# Reading a Helical Binder Against a Phosphoribosylpyrophosphate Synthetase

The surface this binder covers is a mixed one. Greasy Leu7 and Leu11 sit on a target helix beside polar Thr6 and Ser8. Strands carry Asp22, Asn24, His26 and Val79, and loops bring in Gln33, the stretch from Glu53 to Glu61, and the run from Gly81 to Asp87. The target is phosphoribosylpyrophosphate synthetase from Hymenobacter rubripertinctus, possibly just one domain of it. This enzyme family makes a sugar-phosphate precursor of nucleotides.

The structures and the outcomes below are all computed, not measured, so read every binding effect as a prediction.

Target sequence: MHTLPTLSQTLAQLKKAGYTEDFNLHGDYLAGQRSAIRLAPSEFVVDQHFRFEGPSDPADEAVLYAISSARFNLKGTLVNGYGTSSDEATDRLLRAIQQQTP

The binder is a 67-residue minibinder with three helices. Each design edits the best version so far, called the reference.

Starting reference: SDLYEKAAAKIRELVEKNRKQATTEEGREILYYKLKNKLNEALKEAAPEERERVYEKMIKEIEEMLQ

Predicted starting complex, target first:
């Protein structure tokens, strides 16, 4: 019986697949820790997302987004936690962008 | 960017040092992102000249919470 991948295992796998940038969302742009490049919504796609439960409370989930930009040849991750209302705009934006991807 | 890198490193250190809130490696990883995202949001909302002060205040609060 196999256990489901953990958040840390999933991050390691994504890094091996080239998702090495650690993104933060700033308004409606993604900004990377390693690059000076800002990605507008039209400049990135969400390739995958993964949900992970919190350590003490299953309702305290994080969502990991695997994100790529063909225009800037960038791949990275955005981890959005944990049910806060301040992160609802982030989730709405990323879900809207994901729905536009074929 | 330098402040966001500093924040990430400090929160990682604190979560690893103070294991009462999360006793597994996976739990500590999730807690790390929860705290980093909370701090990053606060830094984003702060005026640029206030960000170091907000950083210091929130790191202290996080340290107290993790005790």
């Amino acid at each position: 019986m196999h256990t489901l991948p953990t958040l840390s295992q999933t991050l390691a796998q994504l890094k091996k697949a080239g998702y090495t940038e650690d993104f933060n969302l700033h308004g409606d742009y993604l900004a990377g820790q390693r690059s000076a490049i800002r990605l507008a919504p039209s400049e990135f796609v969400v390739d995958q997302h993964f949900r992970f439960e919190g350590p003490s409370d299953p309702a305290d989930e994080a969502v990991l987004y695997a994100i790529s930009s063909a225009r800037f040849n960038l791949k990275g991750t955005l981890v959005n936690g944990y049910g806060t209302s301040s992160d609802e705009a982030t989730d709405r934006l990323l879900r809207a962008i994901q729905q536009q991807t074929p | 960017s330098d402040l966001y890198e500093k924040a990430a490193a400090k929160i990682r250190e604190l979560v690893e040092k103070n294991r009462k809130q999360a006793t597994t490696e996976e739990g500590r990883e999730i807690l790390y992102y929860k705290l980093k995202n909370k701090l990053n949001e606060a830094l984003k909302e702060a005026a640029p000249e206030e960000r170091e002060r907000v950083y210091e205040k929130m790191i202290k609060e996080i340290e107290e919470m993790l005790q």

## The Leu7 edge and its neighbours

If I30T were the only difference from the reference, would predicted binding remain the same? Yes, it should stay about the same, and the reference stands. Ile30, on the binder's helix 2, rests on the target's Leu7 and Pro55. Thr30 touches Tyr82 instead, while the binder's Glu41 loses its contacts with Ser86. Perhaps this edge tolerates a smaller, more polar side chain.

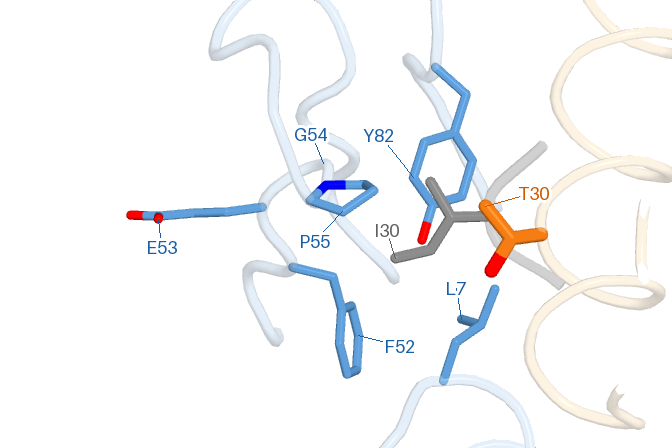
I30T near target residues Leu7, Pro55 and Tyr82, with the old side chain in gray, the new one in orange and the target in blue. These views use one predicted model apiece and draw its polar contacts as dashes; the text follows the consensus of the predictions, so the two can differ.

Is E5Q, on helix 1, expected to increase the binder's affinity for the target? No; no real change is expected, and the reference is kept. Glu5 lies against the target's Gln33, and Gln5 instead hydrogen-bonds to that residue's backbone. Elsewhere, Ile30 lets go of Leu7, Lys34 no longer packs on Asp60, and Glu41 loses its hydrogen bond to Ser86. Those losses may offset the new bond.

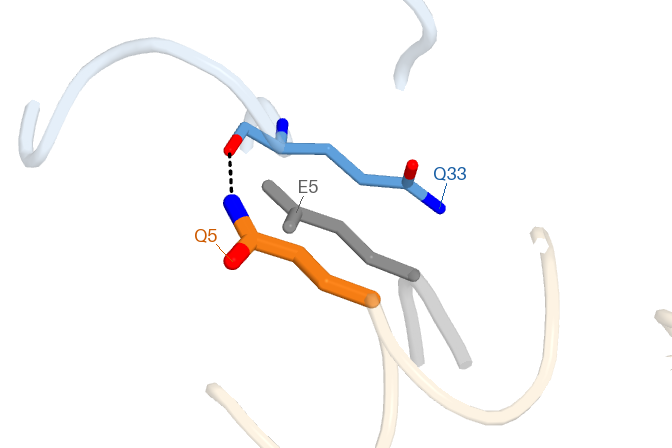
E5Q beside target residue Gln33.

Does E26D improve predicted binding? No, it is roughly neutral, so the reference does not move. Glu26, early in helix 2, hydrogen-bonds to Thr6 and to the backbone of Leu7 and Ser8, and packs on Thr6 and Leu7. Asp26 keeps the backbone bonds and the Thr6 packing, but loses the bond to Thr6 itself and the contact with Leu7. The same charge on a shorter side chain seems to preserve enough.

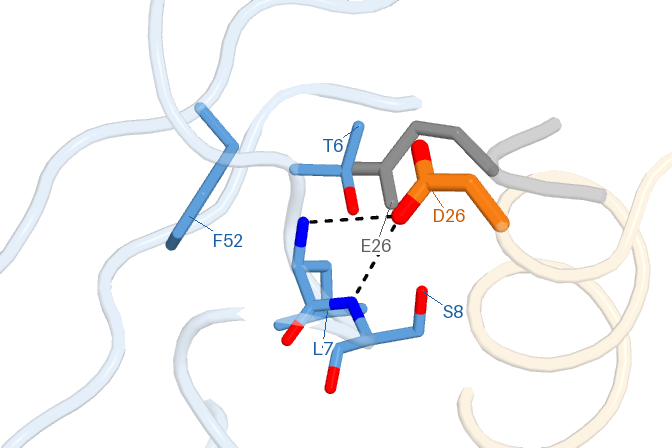
E26D near target residues Thr6, Leu7 and Ser8.

## The His26 strand end and the first helix

True or false: with N18Y and K44Y together, the binder is predicted to bind less well than the reference? False; it is predicted to bind better, and both edits carry forward. Residue 18, on helix 1, has no steady target contact before or after. Lys44, near the end of helix 2, hydrogen-bonds to the backbone of Leu25 and packs on His26. Tyr44 gives up that bond and lies against His26 and Gly27. A broad aromatic ring may suit this patch, but the two edits are not separated here.

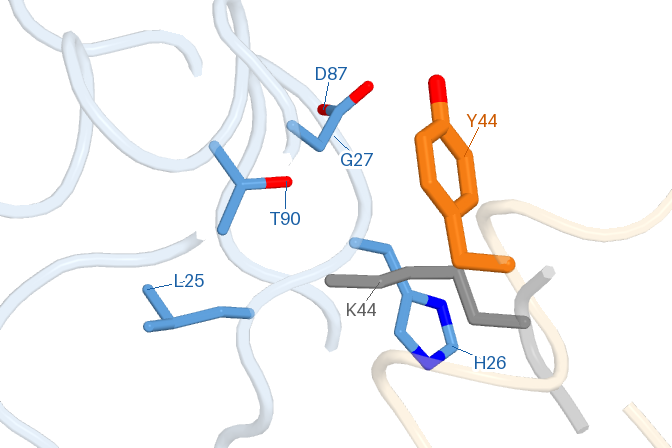
K44Y near target residues Leu25, His26 and Gly27.

How would you classify the effect of D2N on predicted binding: increased, decreased or unchanged? Increased, and Asn2 joins the reference. Residue 2, at the start of helix 1, has no steady contact with the target in either form. The whole pose shifts, though. Glu29 gains a hydrogen bond to Ser8, Ile30 reaches Glu53 and Asn40 reaches Asn24, while Tyr4 leaves His26 and Glu26 loses contacts with Thr6 and Leu7. These contacts don't explain the gain.

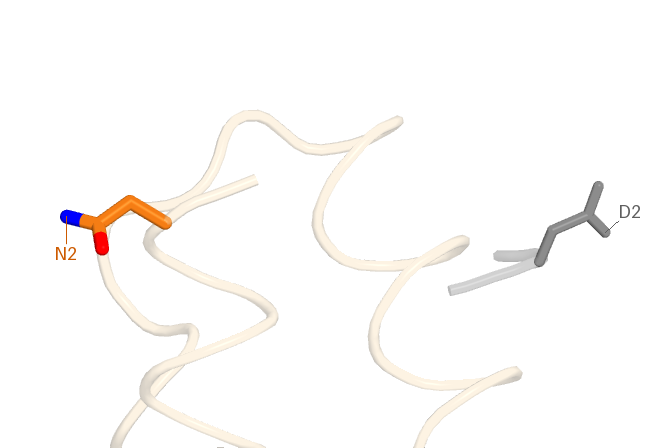
D2N, with the old binder laid onto the new pose; no target residue is close enough to be drawn.

## Helix 2 against Leu7 and Val79

Is predicted binding enhanced by the Y33I variant? No, it is severely diminished, and the reference stays. Tyr33, in the middle of helix 2, packs on the target's Leu7 and Val79. With Ile33, the model finds no clear placement for the binder. Isoleucine is greasy but smaller and has no ring, so it may fill this site poorly.

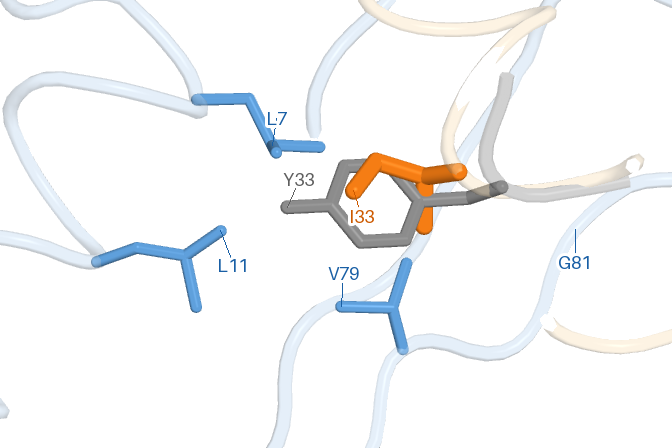
Y33I near target residues Leu7, Leu11 and Val79.

If E26R were the only difference from the reference, would predicted binding remain the same? No, it would decrease, so Glu26 remains. In this shifted pose Glu26 has no steady contact, whereas Arg26 hydrogen-bonds to the backbone of Glu53. Tyr18 also gains Tyr82, Glu29 gains Leu7 and Tyr33 bonds to Ser8, while Asn37 loses its bond to the Gly81 backbone. The contacts leave the decline largely unexplained.

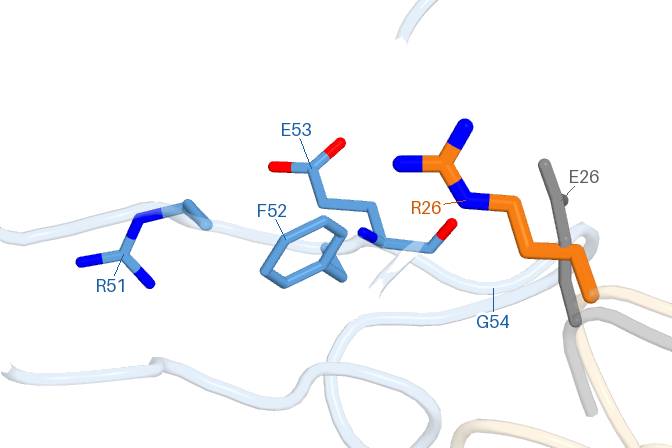
E26R near target residues Phe52, Glu53 and Gly54.

Is Y33K expected to increase the binder's affinity for the target? No; a large decrease is expected, and Tyr33 stays. The tyrosine's packing on Leu7 and Val79 is at stake again, and with Lys33 no dependable binding pose emerges. A charged, flexible chain is probably a poor partner for two greasy residues.

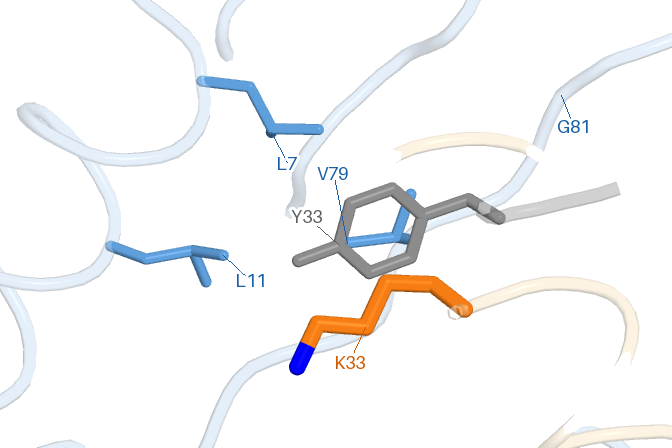
Y33K near target residues Leu7, Leu11 and Val79.

## From the Tyr82 loop to the strands

Does combining K34D, N37G, Y55M and E56S improve predicted binding? No, it makes it far worse, and none of the four is kept. On helix 2, Lys34 packs on Gly81 and Tyr82 and hydrogen-bonds to the Gly81 backbone. Asn37 packs on Tyr82 and bonds to the backbone of Val79, Gly81 and Tyr82. On helix 3, Tyr55 packs on Gln33 and Glu56 forms a salt bridge with the target's Arg34. The edited binder has no well-defined pose. Each edit replaces a side chain in contact with the target, but their shares of the damage can't be separated.

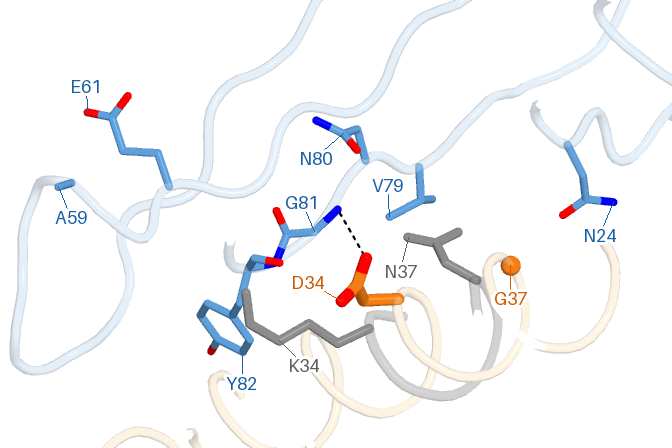
K34D and N37G near target residues Val79, Gly81 and Tyr82.

True or false: with I30V, K36R, N40L and E52Q, the binder is predicted to bind less well than the reference? True, and the reference is unchanged. Val30 trades Ile30's contact with Ala62 for Phe52 and Gly54, keeping Glu53. Arg36 keeps Lys36's salt bridge with Asp22. Leu40 packs on Asn24 and Gln33 but loses Asn40's hydrogen bond to Gln33. On helix 3, Glu52 only grazes Arg34, and Gln52 has no steady contact. The pose also shifts: Leu14 and Tyr18 gain Tyr82, Tyr18 gains Pro55, Lys34 loses its Gly81 bond and Tyr55 leaves Gln33. The lost polar bonds may matter, but no single edit can be blamed.

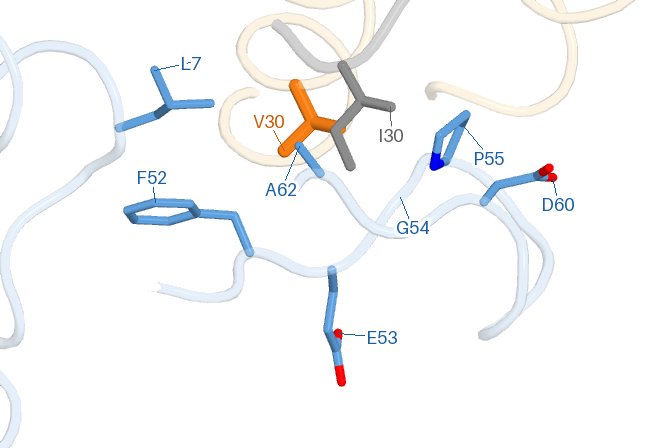
I30V near target residues Phe52, Glu53, Gly54 and Ala62.

How would you classify the effect of E45K on predicted binding: increased, decreased or unchanged? Increased, and Lys45 is carried forward. Glu45 sits in the loop after helix 2 without steady contact, and Lys45 just brushes Asp87. Nearby, Lys34 gains a hydrogen bond to the Glu61 backbone, and Glu41 bonds to Ser85 while sitting close to the like charge of Asp87. Putting a positive charge near Asp87 may help.

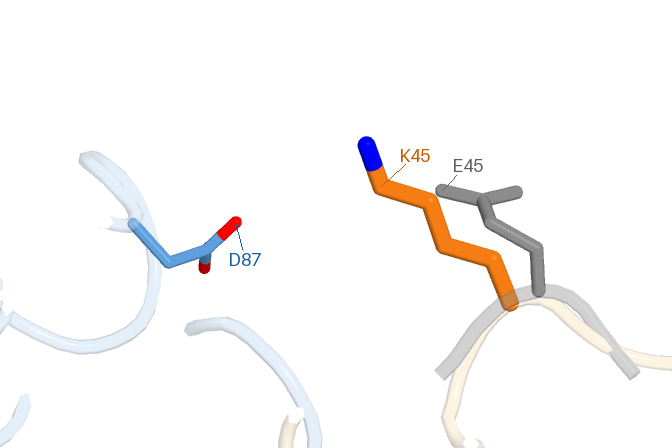
E45K near target residue Asp87, with the old binder laid onto the new pose.

Is predicted binding enhanced by the variant with E29L, K36R, A42L and P48E? Yes, by a large margin, and all four enter the reference. Glu29's hydrogen bond to Ser8 gives way to Leu29 packing on Leu7 and Ser8. Arg36 keeps the salt bridge with Asp22 and adds hydrogen bonds to Asn24 and the Phe23 backbone. Residue 42 has no steady contact either way, while Glu48, on helix 3, gains a salt bridge with Arg38. Glu26 regains Thr6 and the Leu7 backbone, though Gln21 leaves Asp60 and Ile30 leaves Phe52 and Glu53. Better-matched charge and greasy contact may both contribute, in unknown shares.

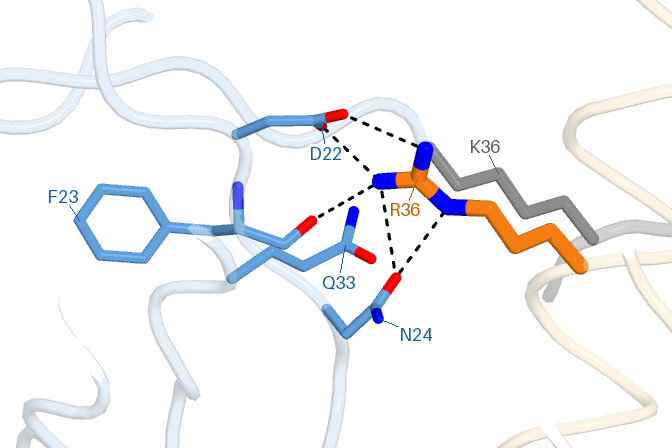
K36R near target residues Asp22, Phe23 and Asn24.

## Gln33, and the loop from Asp60 to Asp87

If Y55T were the only difference from the reference, would predicted binding remain the same? No, it would fall sharply, so Tyr55 stays. Tyr55 hydrogen-bonds to the target's Asn24 and Gln33 and packs on Gln33. Thr55 has no steady contact, probably because it is too small. Glu48 also loses its salt bridge with Arg38, and Glu41 moves away from Asp87, though Asn40 gains a bond to the Leu25 backbone.

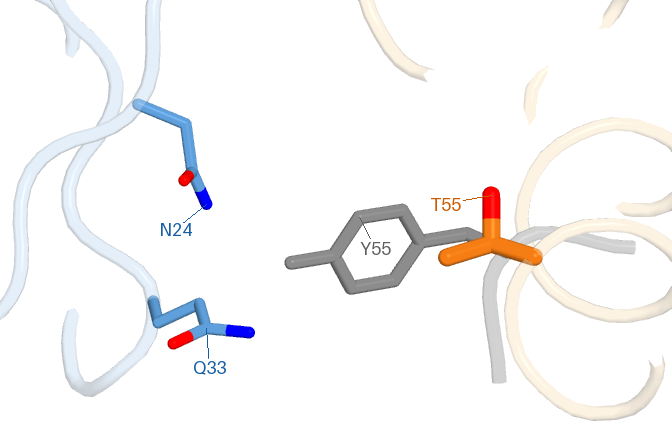
Y55T near target residues Asn24 and Gln33.

Is K34Q expected to increase the binder's affinity for the target? No; a decrease is expected, and Lys34 is retained. Lys34 now packs on Asp60, Gly81 and Tyr82, and its side chain hydrogen-bonds to the backbone of Glu61 and Gly81. Gln34 still packs on Gly81 and Tyr82 and bonds to the Tyr82 backbone, but it loses Asp60, Glu61 and the Gly81 bond. Ile30 gains Ala62 and Glu41 gains Ser86, while Glu26 and Asn37 each lose a contact. Glutamine's lack of charge beside Asp60 may be part of the cost.

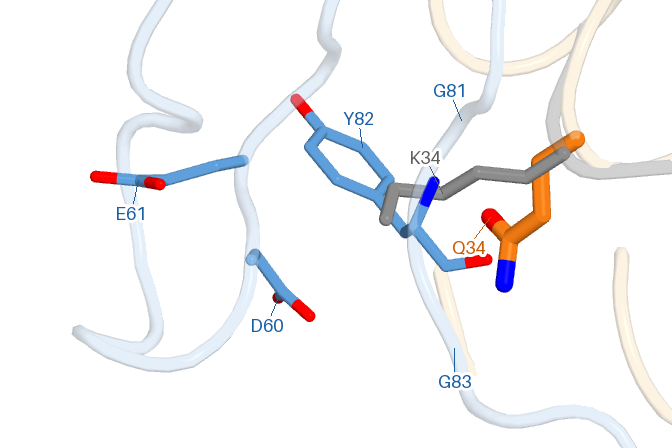
K34Q near target residues Asp60, Glu61, Gly81 and Tyr82.

Does E41P improve predicted binding? No, it makes it far worse, and Glu41 stays. Glu41 hydrogen-bonds to Ser85 and packs on Asp87 despite their like charges. Pro41 merely grazes Ser85. Lys34's backbone loses its bond to Tyr82, and Arg36 and Asn40 lose their bonds to Asn24, although Arg36 now packs there and Asn40 bonds to the Leu25 backbone. Proline fits badly inside a helix, so it may also disturb helix 2 itself.

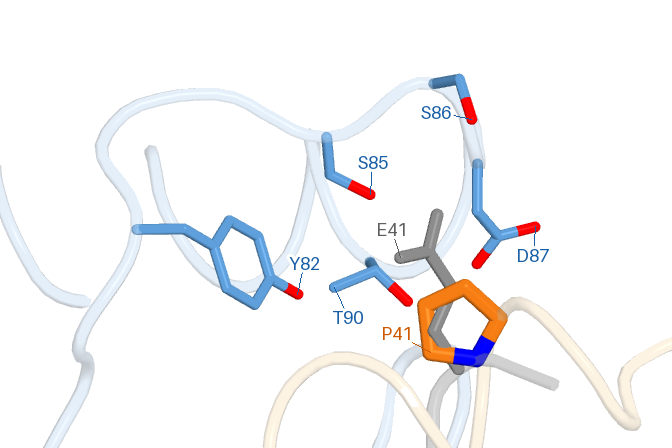
E41P near target residues Ser85, Ser86 and Asp87.

## Thr6 to Ser8, and back to Gln33

True or false: with E26I, the binder is predicted to bind less well than the reference? True, and by a wide margin, so Glu26 remains. It now hydrogen-bonds to Thr6, Ser8 and the backbone of Leu7 and Ser8, and packs on Thr6. With Ile26 the model offers no reliable pose. Isoleucine's side chain cannot form any of those hydrogen bonds, which plausibly explains much of the loss.

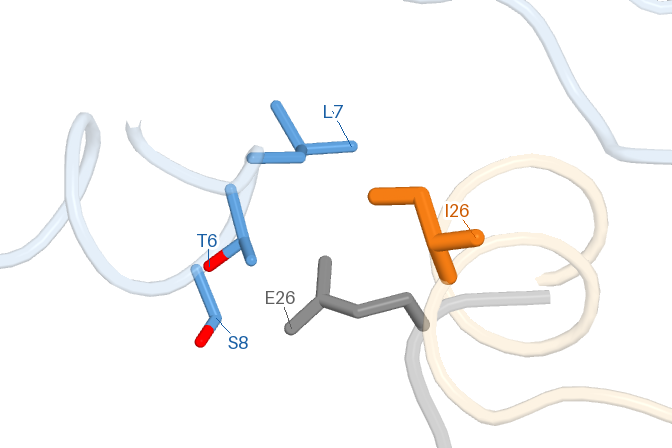
E26I near target residues Thr6, Leu7 and Ser8.

How would you classify the effect of E26T with N37H on predicted binding: increased, decreased or unchanged? Decreased, and heavily; neither edit is kept. Thr26 only skims Thr6, Leu7, Phe52 and Glu53, without Glu26's hydrogen bonds. Asn37 packs on Tyr82 and bonds to the backbone of Val79 and Gly81, whereas His37 packs on Leu25. Tyr33 also leaves Leu7, and Lys34 loses bonds to Gly81 and Tyr82. New contacts from Gln21 to Asp60 and from Ile30 to Phe52 and Ala62 evidently don't compensate. The pair can't be untangled.

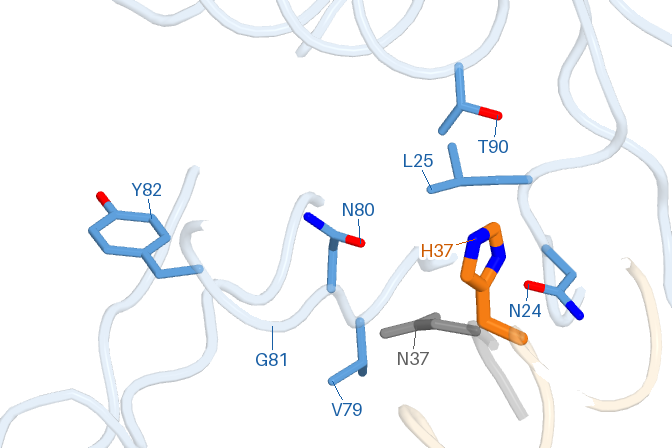
N37H near target residues Leu25, Val79, Gly81 and Tyr82.

Is predicted binding enhanced by the Y55H variant? No, it is diminished, and Tyr55 keeps its place. His55 loses the tyrosine's hydrogen bonds to Asn24 and Gln33 and its packing on Gln33. Arg36 and Asn37 pick up new bonds to this area, while Arg36 and Asn40 lose side-chain bonds to Asn24. Histidine is aromatic too, but smaller, and may not reach far enough.

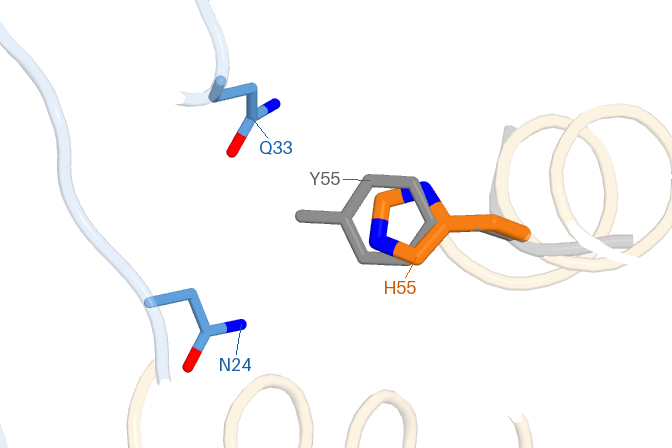
Y55H near target residues Asn24 and Gln33.

The best design overall is therefore the reference set by E29L, K36R, A42L and P48E, which also carries N18Y, K44Y, D2N and E45K. It is predicted to bind far better than the start.

Final sequence: SNLYEKAAAKIRELVEKYRKQATTEEGRLILYYKLRNKLNELLYKAAEEERERVYEKMIKEIEEMLQ

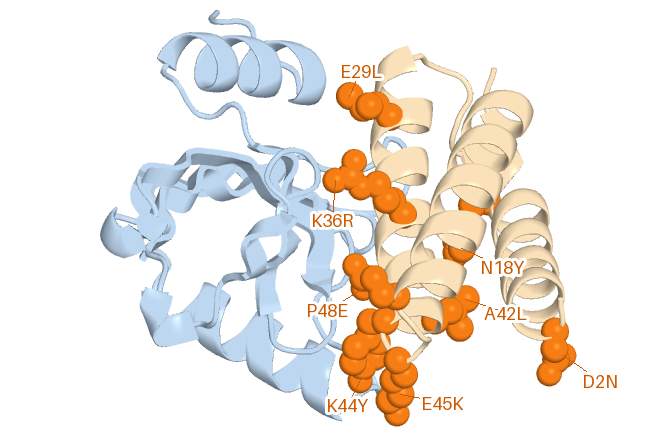
The whole final complex, with the target in pale blue, the binder in pale orange and the side chains that differ from the start as orange spheres.

## What this target wants from a binder

The predictions favor a helix 2 that is greasy at its center and polar around it. Position 33 needs a large aromatic side chain against Leu7 and Val79; isoleucine and lysine both fare far worse. Position 26 favors a short acid facing Thr6 to Ser8. Aspartate is tolerated in the starting design, but arginine and isoleucine are not favored later.

Position 34 favors lysine near Asp60 and the Gly81 backbone, and position 55 favors tyrosine, since threonine and histidine both lose its hold on Asn24 and Gln33. Position 41 favors glutamate over proline, which is best avoided within the helix. Lysine at 45 looks helpful near Asp87.

Other lessons are softer because edits came together: leucine at 29, arginine at 36 facing Asp22, tyrosine at 44 by His26 and glutamate at 48 facing Arg38 all belong to favored groups. Arginine at 36 also appears in a disfavored one. Asn37 looks useful for its backbone bonds, but it is never tested alone. The benefit of asparagine at position 2 remains unexplained.